Q: What is the target, and where does the binder sit?

A: It is a DUF2513 domain-containing protein from Coriobacteriia, possibly just one domain of it. The site is mostly helical, with some loop residues, and a helical minibinder lies against it.

Q: These are the starting sequences.

Target: MKRDLDLVRAILITAENADGPIGDAVLAAIEPNARKAAYHLELMQAHGLIRADVKYDGLNRTPCMMELTSVTWEGYDYLDAIRSPKVWEKAKASMLGALGEVSLSLAKETSLMVARRLIEQQLS

Binder: SAEEFLEEAIRAFREGRAEEIRRVAEELLREARRRGRKDDYRAYRRTLRLLAALEEVRRERSQ

Computed backbone of the complex, before any changes:
Amino acid sequence: MKRDLDLVRAILITAENADGPIGDAVLAAIEPNARKAAYHLELMQAHGLIRADVKYDGLNRTPCMMELTSVTWEGYDYLDAIRSPKVWEKAKASMLGALGEVSLSLAKETSLMVARRLIEQQLS
Amino acid sequence: SAEEFLEEAIRAFREGRAEEIRRVAEELLREARRRGRKDDYRAYRRTLRLLAALEEVRRERSQ
Repeated sequence: MKRDLDLVRAILITAENADGPIGDAVLAAIEPNARKAAYHLELMQAHGLIRADVKYDGLNRTPCMMELTSVTWEGYDYLDAIRSPKVWEKAKASMLGALGEVSLSLAKETSLMVARRLIEQQLS
Repeated sequence: SAEEFLEEAIRAFREGRAEEIRRVAEELLREARRRGRKDDYRAYRRTLRLLAALEEVRRERSQ
């Protein structure tokens, strides 16, 4: 399954506004495909962005319960860099132009560079 | 309860009734403030912030 960085961003934005854990209902409102949602929660937890619990049912490994319990300090730092739609769209365009793909490992740095450039333009 | 309202709000959002449920949440928020129900007030405010975030997220992902 391909990593969807727009989904990662959407989950973080929603979690910040929830002011507490978010469960199956809220996650389904963001991403109706439960396998995709669960995959991204596990990816985000492995990257240290969130704490989450995911339980699977049976041999098919179908998610049966998902809960994002908290956003970590690093998760908030990442979100702060990518929260602005204008910054995020430009950062994605830059990574696609330079790399041919959007990179999770570079998303924060690219977004910060874009934000700095936009601020400098406003000051000039 | 305010917690039960959150689940109903999410259902309404997914059914395309986000504006309707937002108006209801705003009235519940105002009533909670008038009656000094601090826990309900915070819960409805949280629901409104969540609905706004979900709507923004859905709009961005549909482009």

How should I read the outcomes?

A: The structures are models, so every effect on binding is a prediction rather than a measurement. Each mutant is compared with the template, the best design so far.

Q: The binder's Leu54 packs against the target's Ala29 and Ile30. Does L54Q make it a weaker binder?

A: Yes, it is predicted to be far weaker, with no reliable placement on the target. A polar amide probably suits this hydrophobic patch poorly.

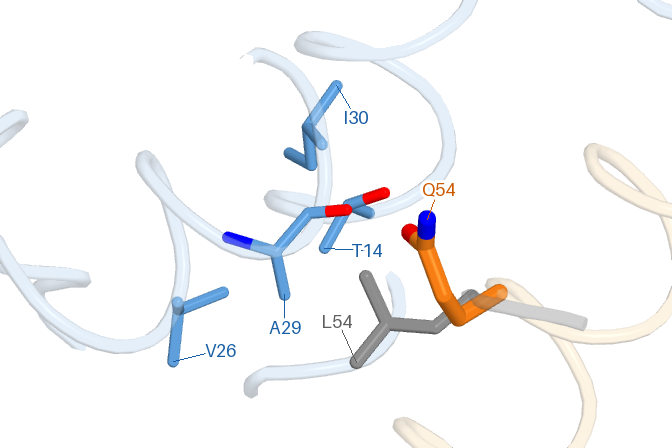
L54Q overlaid on the template's pose near the target's Ala29 and Ile30, with the old side chain gray, the new one orange and target residues blue. Each close-up shows one of several predicted models, with close polar atoms joined by dashes; only those that persist from model to model count as bonds in the text.

Q: The binder's Ile10 rests on the target's Ala25 and Val26, while Glu56 has no steady contact. Is I10D+E56A better, worse or the same?

A: Far worse in the prediction, and no convincing complex emerges. Pressing a charge against nonpolar side chains is the likely cost, though the edits aren't separated.

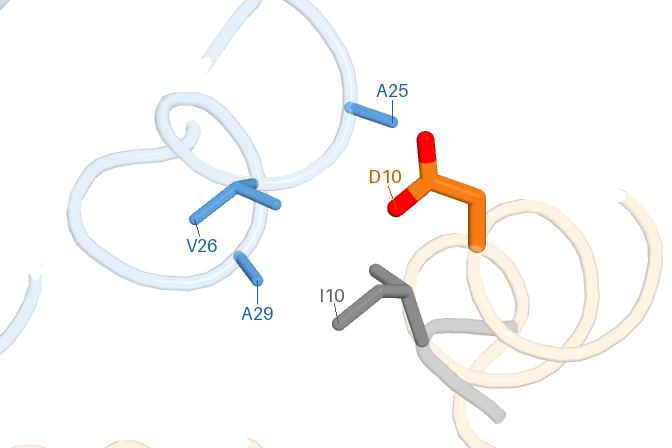
I10D beside the target's Ala25, Val26 and Ala29.

Q: The binder's Ala52 makes no lasting contact. Would binding suffer with A52E?

A: No, predicted binding holds about steady. Glu52 also stays clear of the target, which probably explains the tolerance.

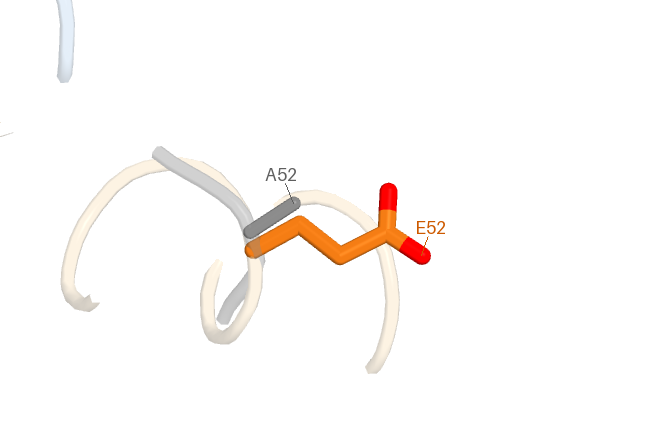
A52E, with no target residue close enough to draw.

Q: The binder's Arg61 forms salt bridges with the target's Asp4 and Glu31, packs against Leu7 and hydrogen-bonds to Ile30's backbone, though it lies near the positive Lys36. What happens with R61V?

A: Predicted binding gets much weaker, and the placement becomes uncertain. Valine is short and uncharged, so it presumably cannot replace that polar network.

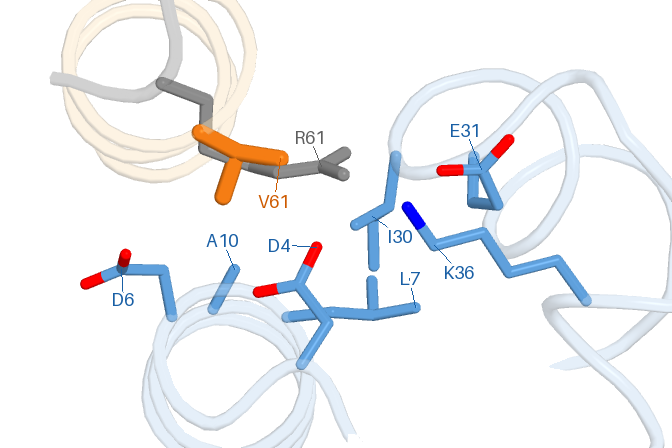
R61V overlaid on the template's pose among the target's Asp4, Leu7, Ile30, Glu31 and Lys36.

Q: The binder's Leu50 sits against the target's Ala18 and Val26. Does L50W tighten or loosen the modelled complex?

A: It loosens it greatly, leaving no trustworthy pose. Tryptophan is hydrophobic too, but probably too bulky for this space.

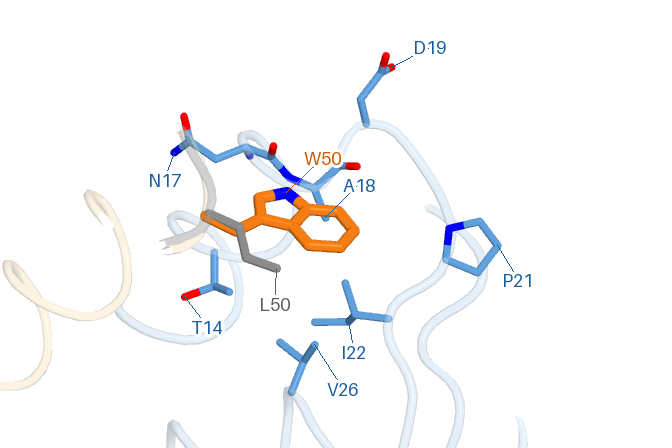
L50W overlaid on the template's pose near the target's Asn17, Ala18 and Val26.

Q: The binder's Phe13 touches the target's Ala29, and Arg46 lies against Ala18 and Asp19. Might F13W+R46E weaken binding?

A: Yes, severely, according to the model, which finds no dependable arrangement. Glu46 could repel Asp19, or the larger ring could crowd Ala29.

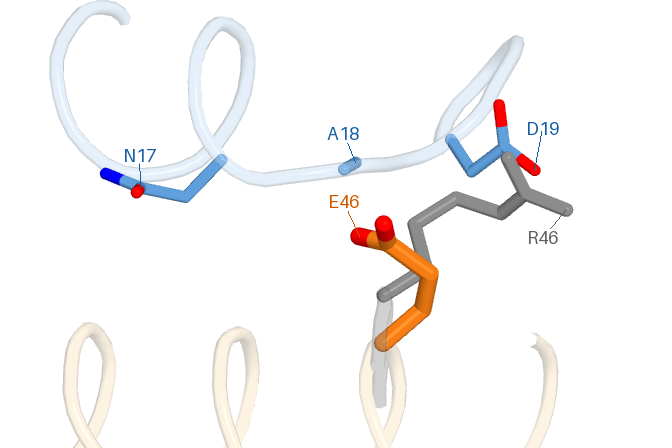
R46E beside the target's Asn17, Ala18 and Asp19.

Q: The binder's Leu28 has no steady contact, and Val57 packs against the target's Ala10 and Ile13. How does L28K+V57M compare with the template?

A: It is predicted to be much worse and has no settled position. Methionine may be too long here, or Lys28 may disturb the binder's own fold.

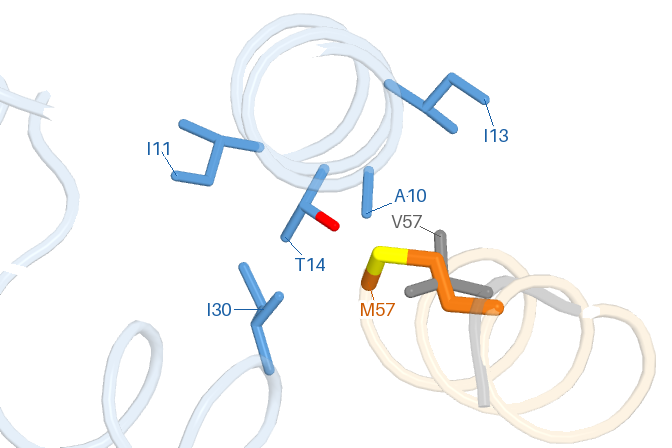
V57M overlaid on the template's pose near the target's Ala10, Ile13 and Ile30.

Q: The binder's Glu56 has no regular partner on the target. Would E56Q hurt binding?

A: No, predicted binding improves, and this mutant becomes the template. Gln56 just grazes the target's Arg9 and Ile13. A neutral amide may sit more comfortably beside Ile13, but such light contact explains little.

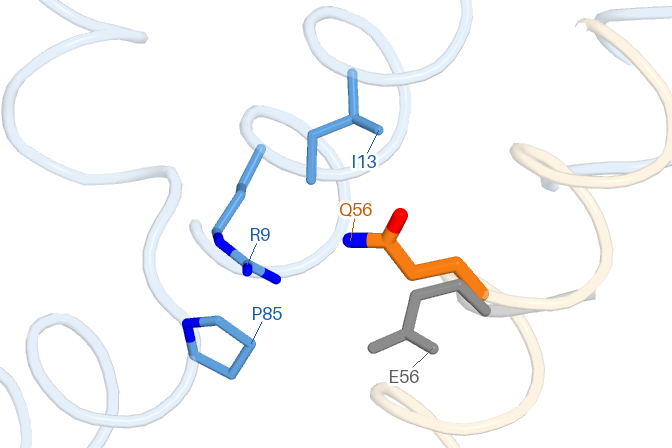
E56Q near the target's Arg9, Ile13 and Pro85.

Q: The binder's Arg14 packs against the target's Ala28 and Ala29. What does R14K do?

A: Predicted binding weakens, so Arg14 stays. Lys14 touches only Ala29, and the hydrogen bond from the binder's Arg49 shifts to the backbone of the target's Asn17. Arginine's broader end may cover this surface better.

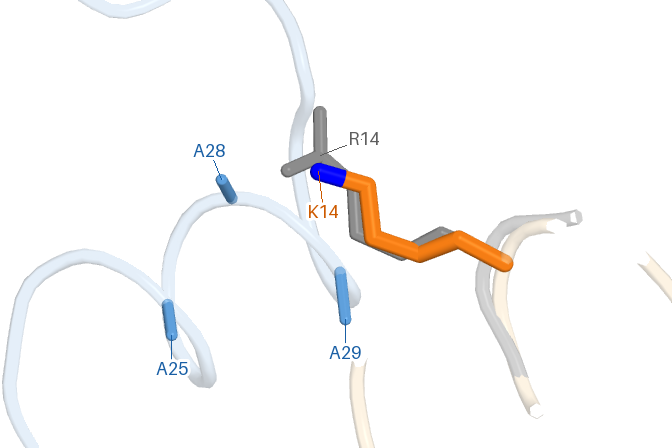
R14K beside the target's Ala25, Ala28 and Ala29.

Q: The binder's Arg49 packs against and hydrogen-bonds to the target's Asn17 and forms a salt bridge with Asp19. Glu55 has no steady contact. Does R49K+E55I tighten or loosen the complex?

A: It tightens the modelled complex, and both edits join E56Q in the template. Lys49 keeps only the packing against Asn17, while Ile55 stays off the target. These contacts don't explain the gain, and neither edit can be credited alone. The binder's Arg14 also leaves the target's Ala28, so losing that contact may not be what hurts R14K.

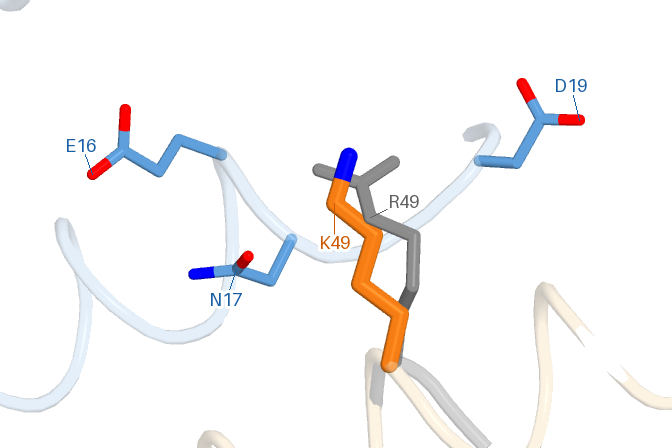
R49K near the target's Glu16, Asn17 and Asp19.

Q: In this template, the binder's Arg61 still engages the target's Asp4, Leu7, Ile30 and Glu31. Is R61V a weaker binder here?

A: Yes, far weaker by prediction. A pose forms this time, but Val61 holds no steady contact. The binder's Arg46 also loses its packing against the target's Asp19, and Leu54 loses Thr14, suggesting that Arg61 steadies the whole helix.

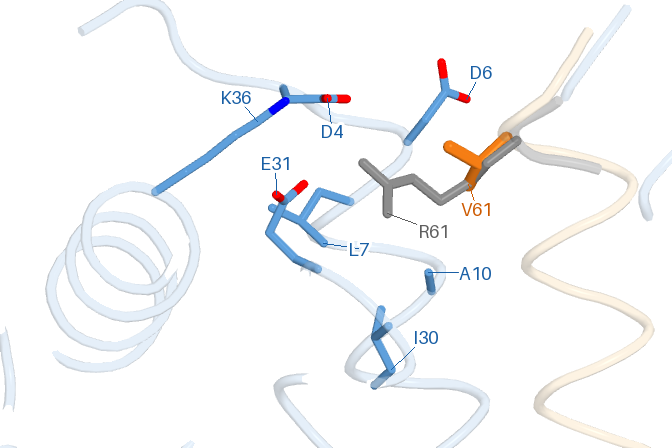
R61V among the target's Asp4, Leu7, Ile30, Glu31 and Lys36.

Q: The binder's Val57 contacts the target's Ala10 and Ile13, while Glu60 forms a salt bridge with Arg9 and touches Pro85. Is V57A+E60Q better, worse or the same?

A: Far worse in the model, with no credible docking. Alanine offers less packing and glutamine gives up the charge, so either or both could be responsible.

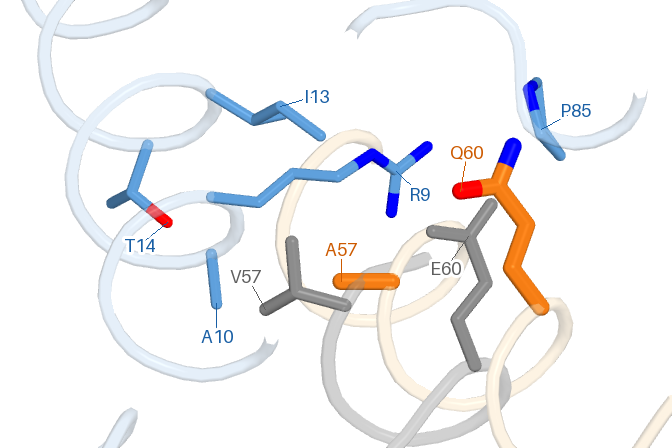
V57A+E60Q overlaid on the template's pose near the target's Arg9, Ala10, Ile13 and Pro85.

Q: Neither Leu6 nor Ala43 of the binder touches the target consistently. Would binding suffer with L6R+A43L?

A: No, it is expected to stay about level, and the template is kept. Arg6 only brushes the target's Ala18 and Leu43 makes no steady contact, so both appear peripheral.

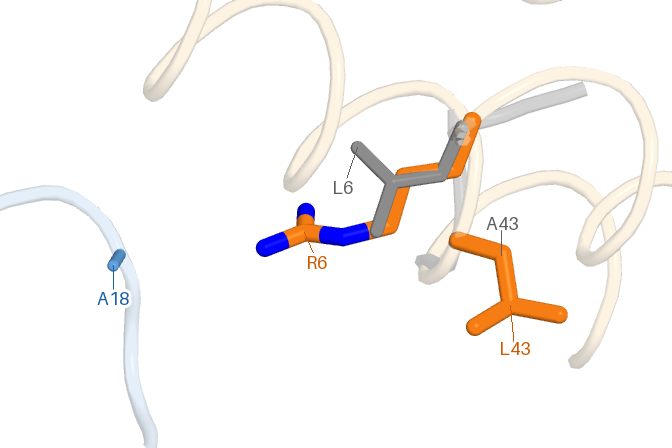
L6R+A43L with the target's Ala18.

Q: What happens if the binder's Val57, packed against the target's Ala10 and Ile13, takes the edit V57Y?

A: Predicted binding gets weaker. Tyr57 keeps Ala10, leaves Ile13 and reaches Asp6 and Ile30. The binder's Arg46 shifts its packing from the target's Asp19 to Ala18, hydrogen-bonding to that backbone, and Arg14 regains Ala28. However, Ala53 loses the target's Asn17 and Leu54 loses Thr14. The big ring probably nudges the helix out of its seat.

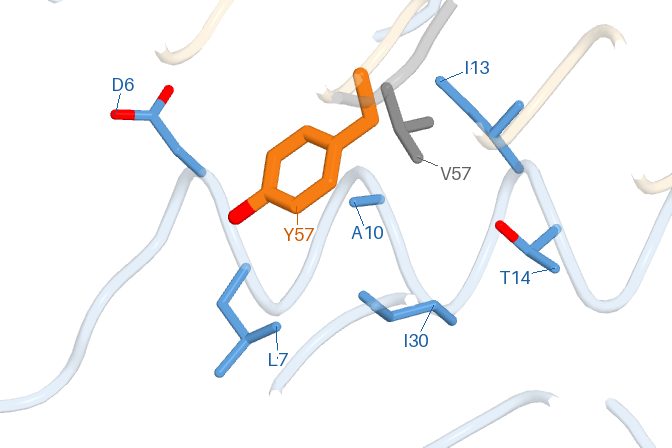
V57Y among the target's Asp6, Ala10, Ile13 and Ile30.

Q: The binder's Phe13 rests on the target's Ala29, and Arg46 now has a salt bridge with Asp19. Does F13K+R46E tighten or loosen the complex?

A: It loosens the modelled complex drastically, and no clear pose remains. Both mutants carrying R46E fare badly, which fits repulsion from Asp19, but both also replace Phe13, so the cause stays open.

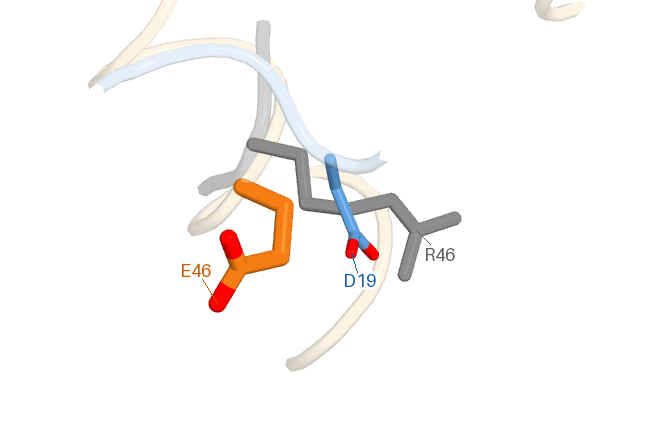
R46E overlaid on the template's pose beside the target's Asp19.

Q: The binder's Leu50 contacts the target's Ala18 and Val26, and Val57 contacts Ala10 and Ile13. Does L50W+V57L weaken binding?

A: Yes, the prediction is much weaker, without a reliable fit. L50W alone does similar damage in the starting design, so its bulk may be enough, and this says little about Leu57.

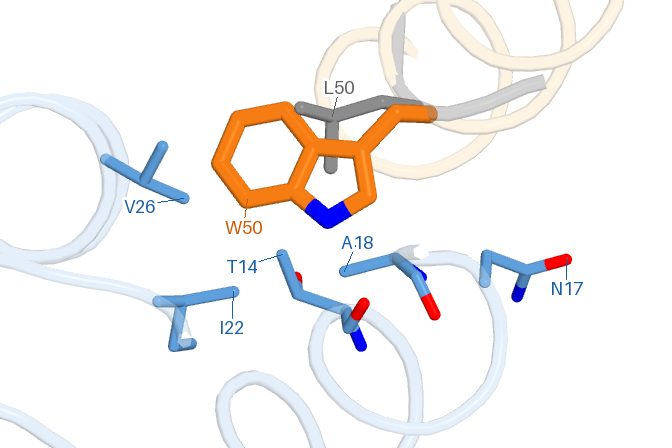
L50W overlaid on the template's pose near the target's Asn17, Ala18 and Val26.

Q: Which design is best overall?

A: The one carrying R49K+E55I+E56Q. It is predicted to bind far better than the start, with a confidently modelled interface.

Its sequence is: SAEEFLEEAIRAFREGRAEEIRRVAEELLREARRRGRKDDYRAYRRTLKLLAALIQVRRERSQ

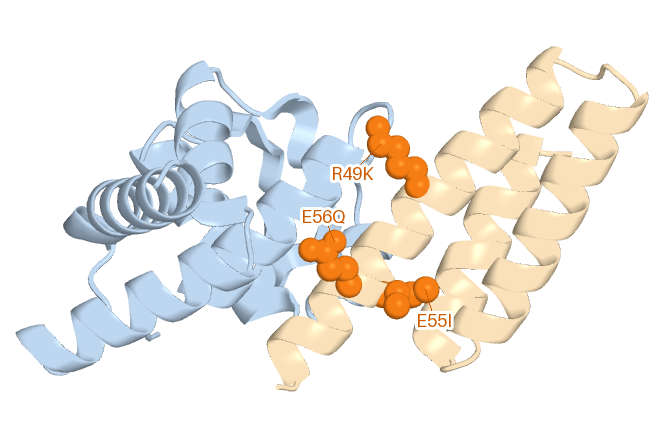
The final complex, with the target pale blue, the binder pale orange and the side chains that differ from the start as orange spheres.

Q: So what does this target want from a binder?

A: The predictions favor a closely fitted hydrophobic core: the binder's Ile10 on the target's Ala25 and Val26, Phe13 on Ala29, Leu50 on Ala18 and Val26, Leu54 on Thr14 and Ala29, and Val57 on Ala10 and Ile13. Single edits argue against glutamine at 54 and large aromatic rings at 50 or 57. The evidence for Ile10 and Phe13 comes only from paired edits.

Around that core, they favor complementary charges. The clearest is the binder's Arg61, facing the target's Asp4 and Glu31. Arg46 against Asp19 and Glu60 against Arg9 also look worth keeping, though neither is changed alone, and an acid at 46 is best avoided. At the binder's edges, the models prefer arginine to lysine at 14, glutamine to glutamate at 56, and Lys49 with Ile55 as a pair. Positions 6, 43 and 52 tolerate the edits tried, with no predicted gain.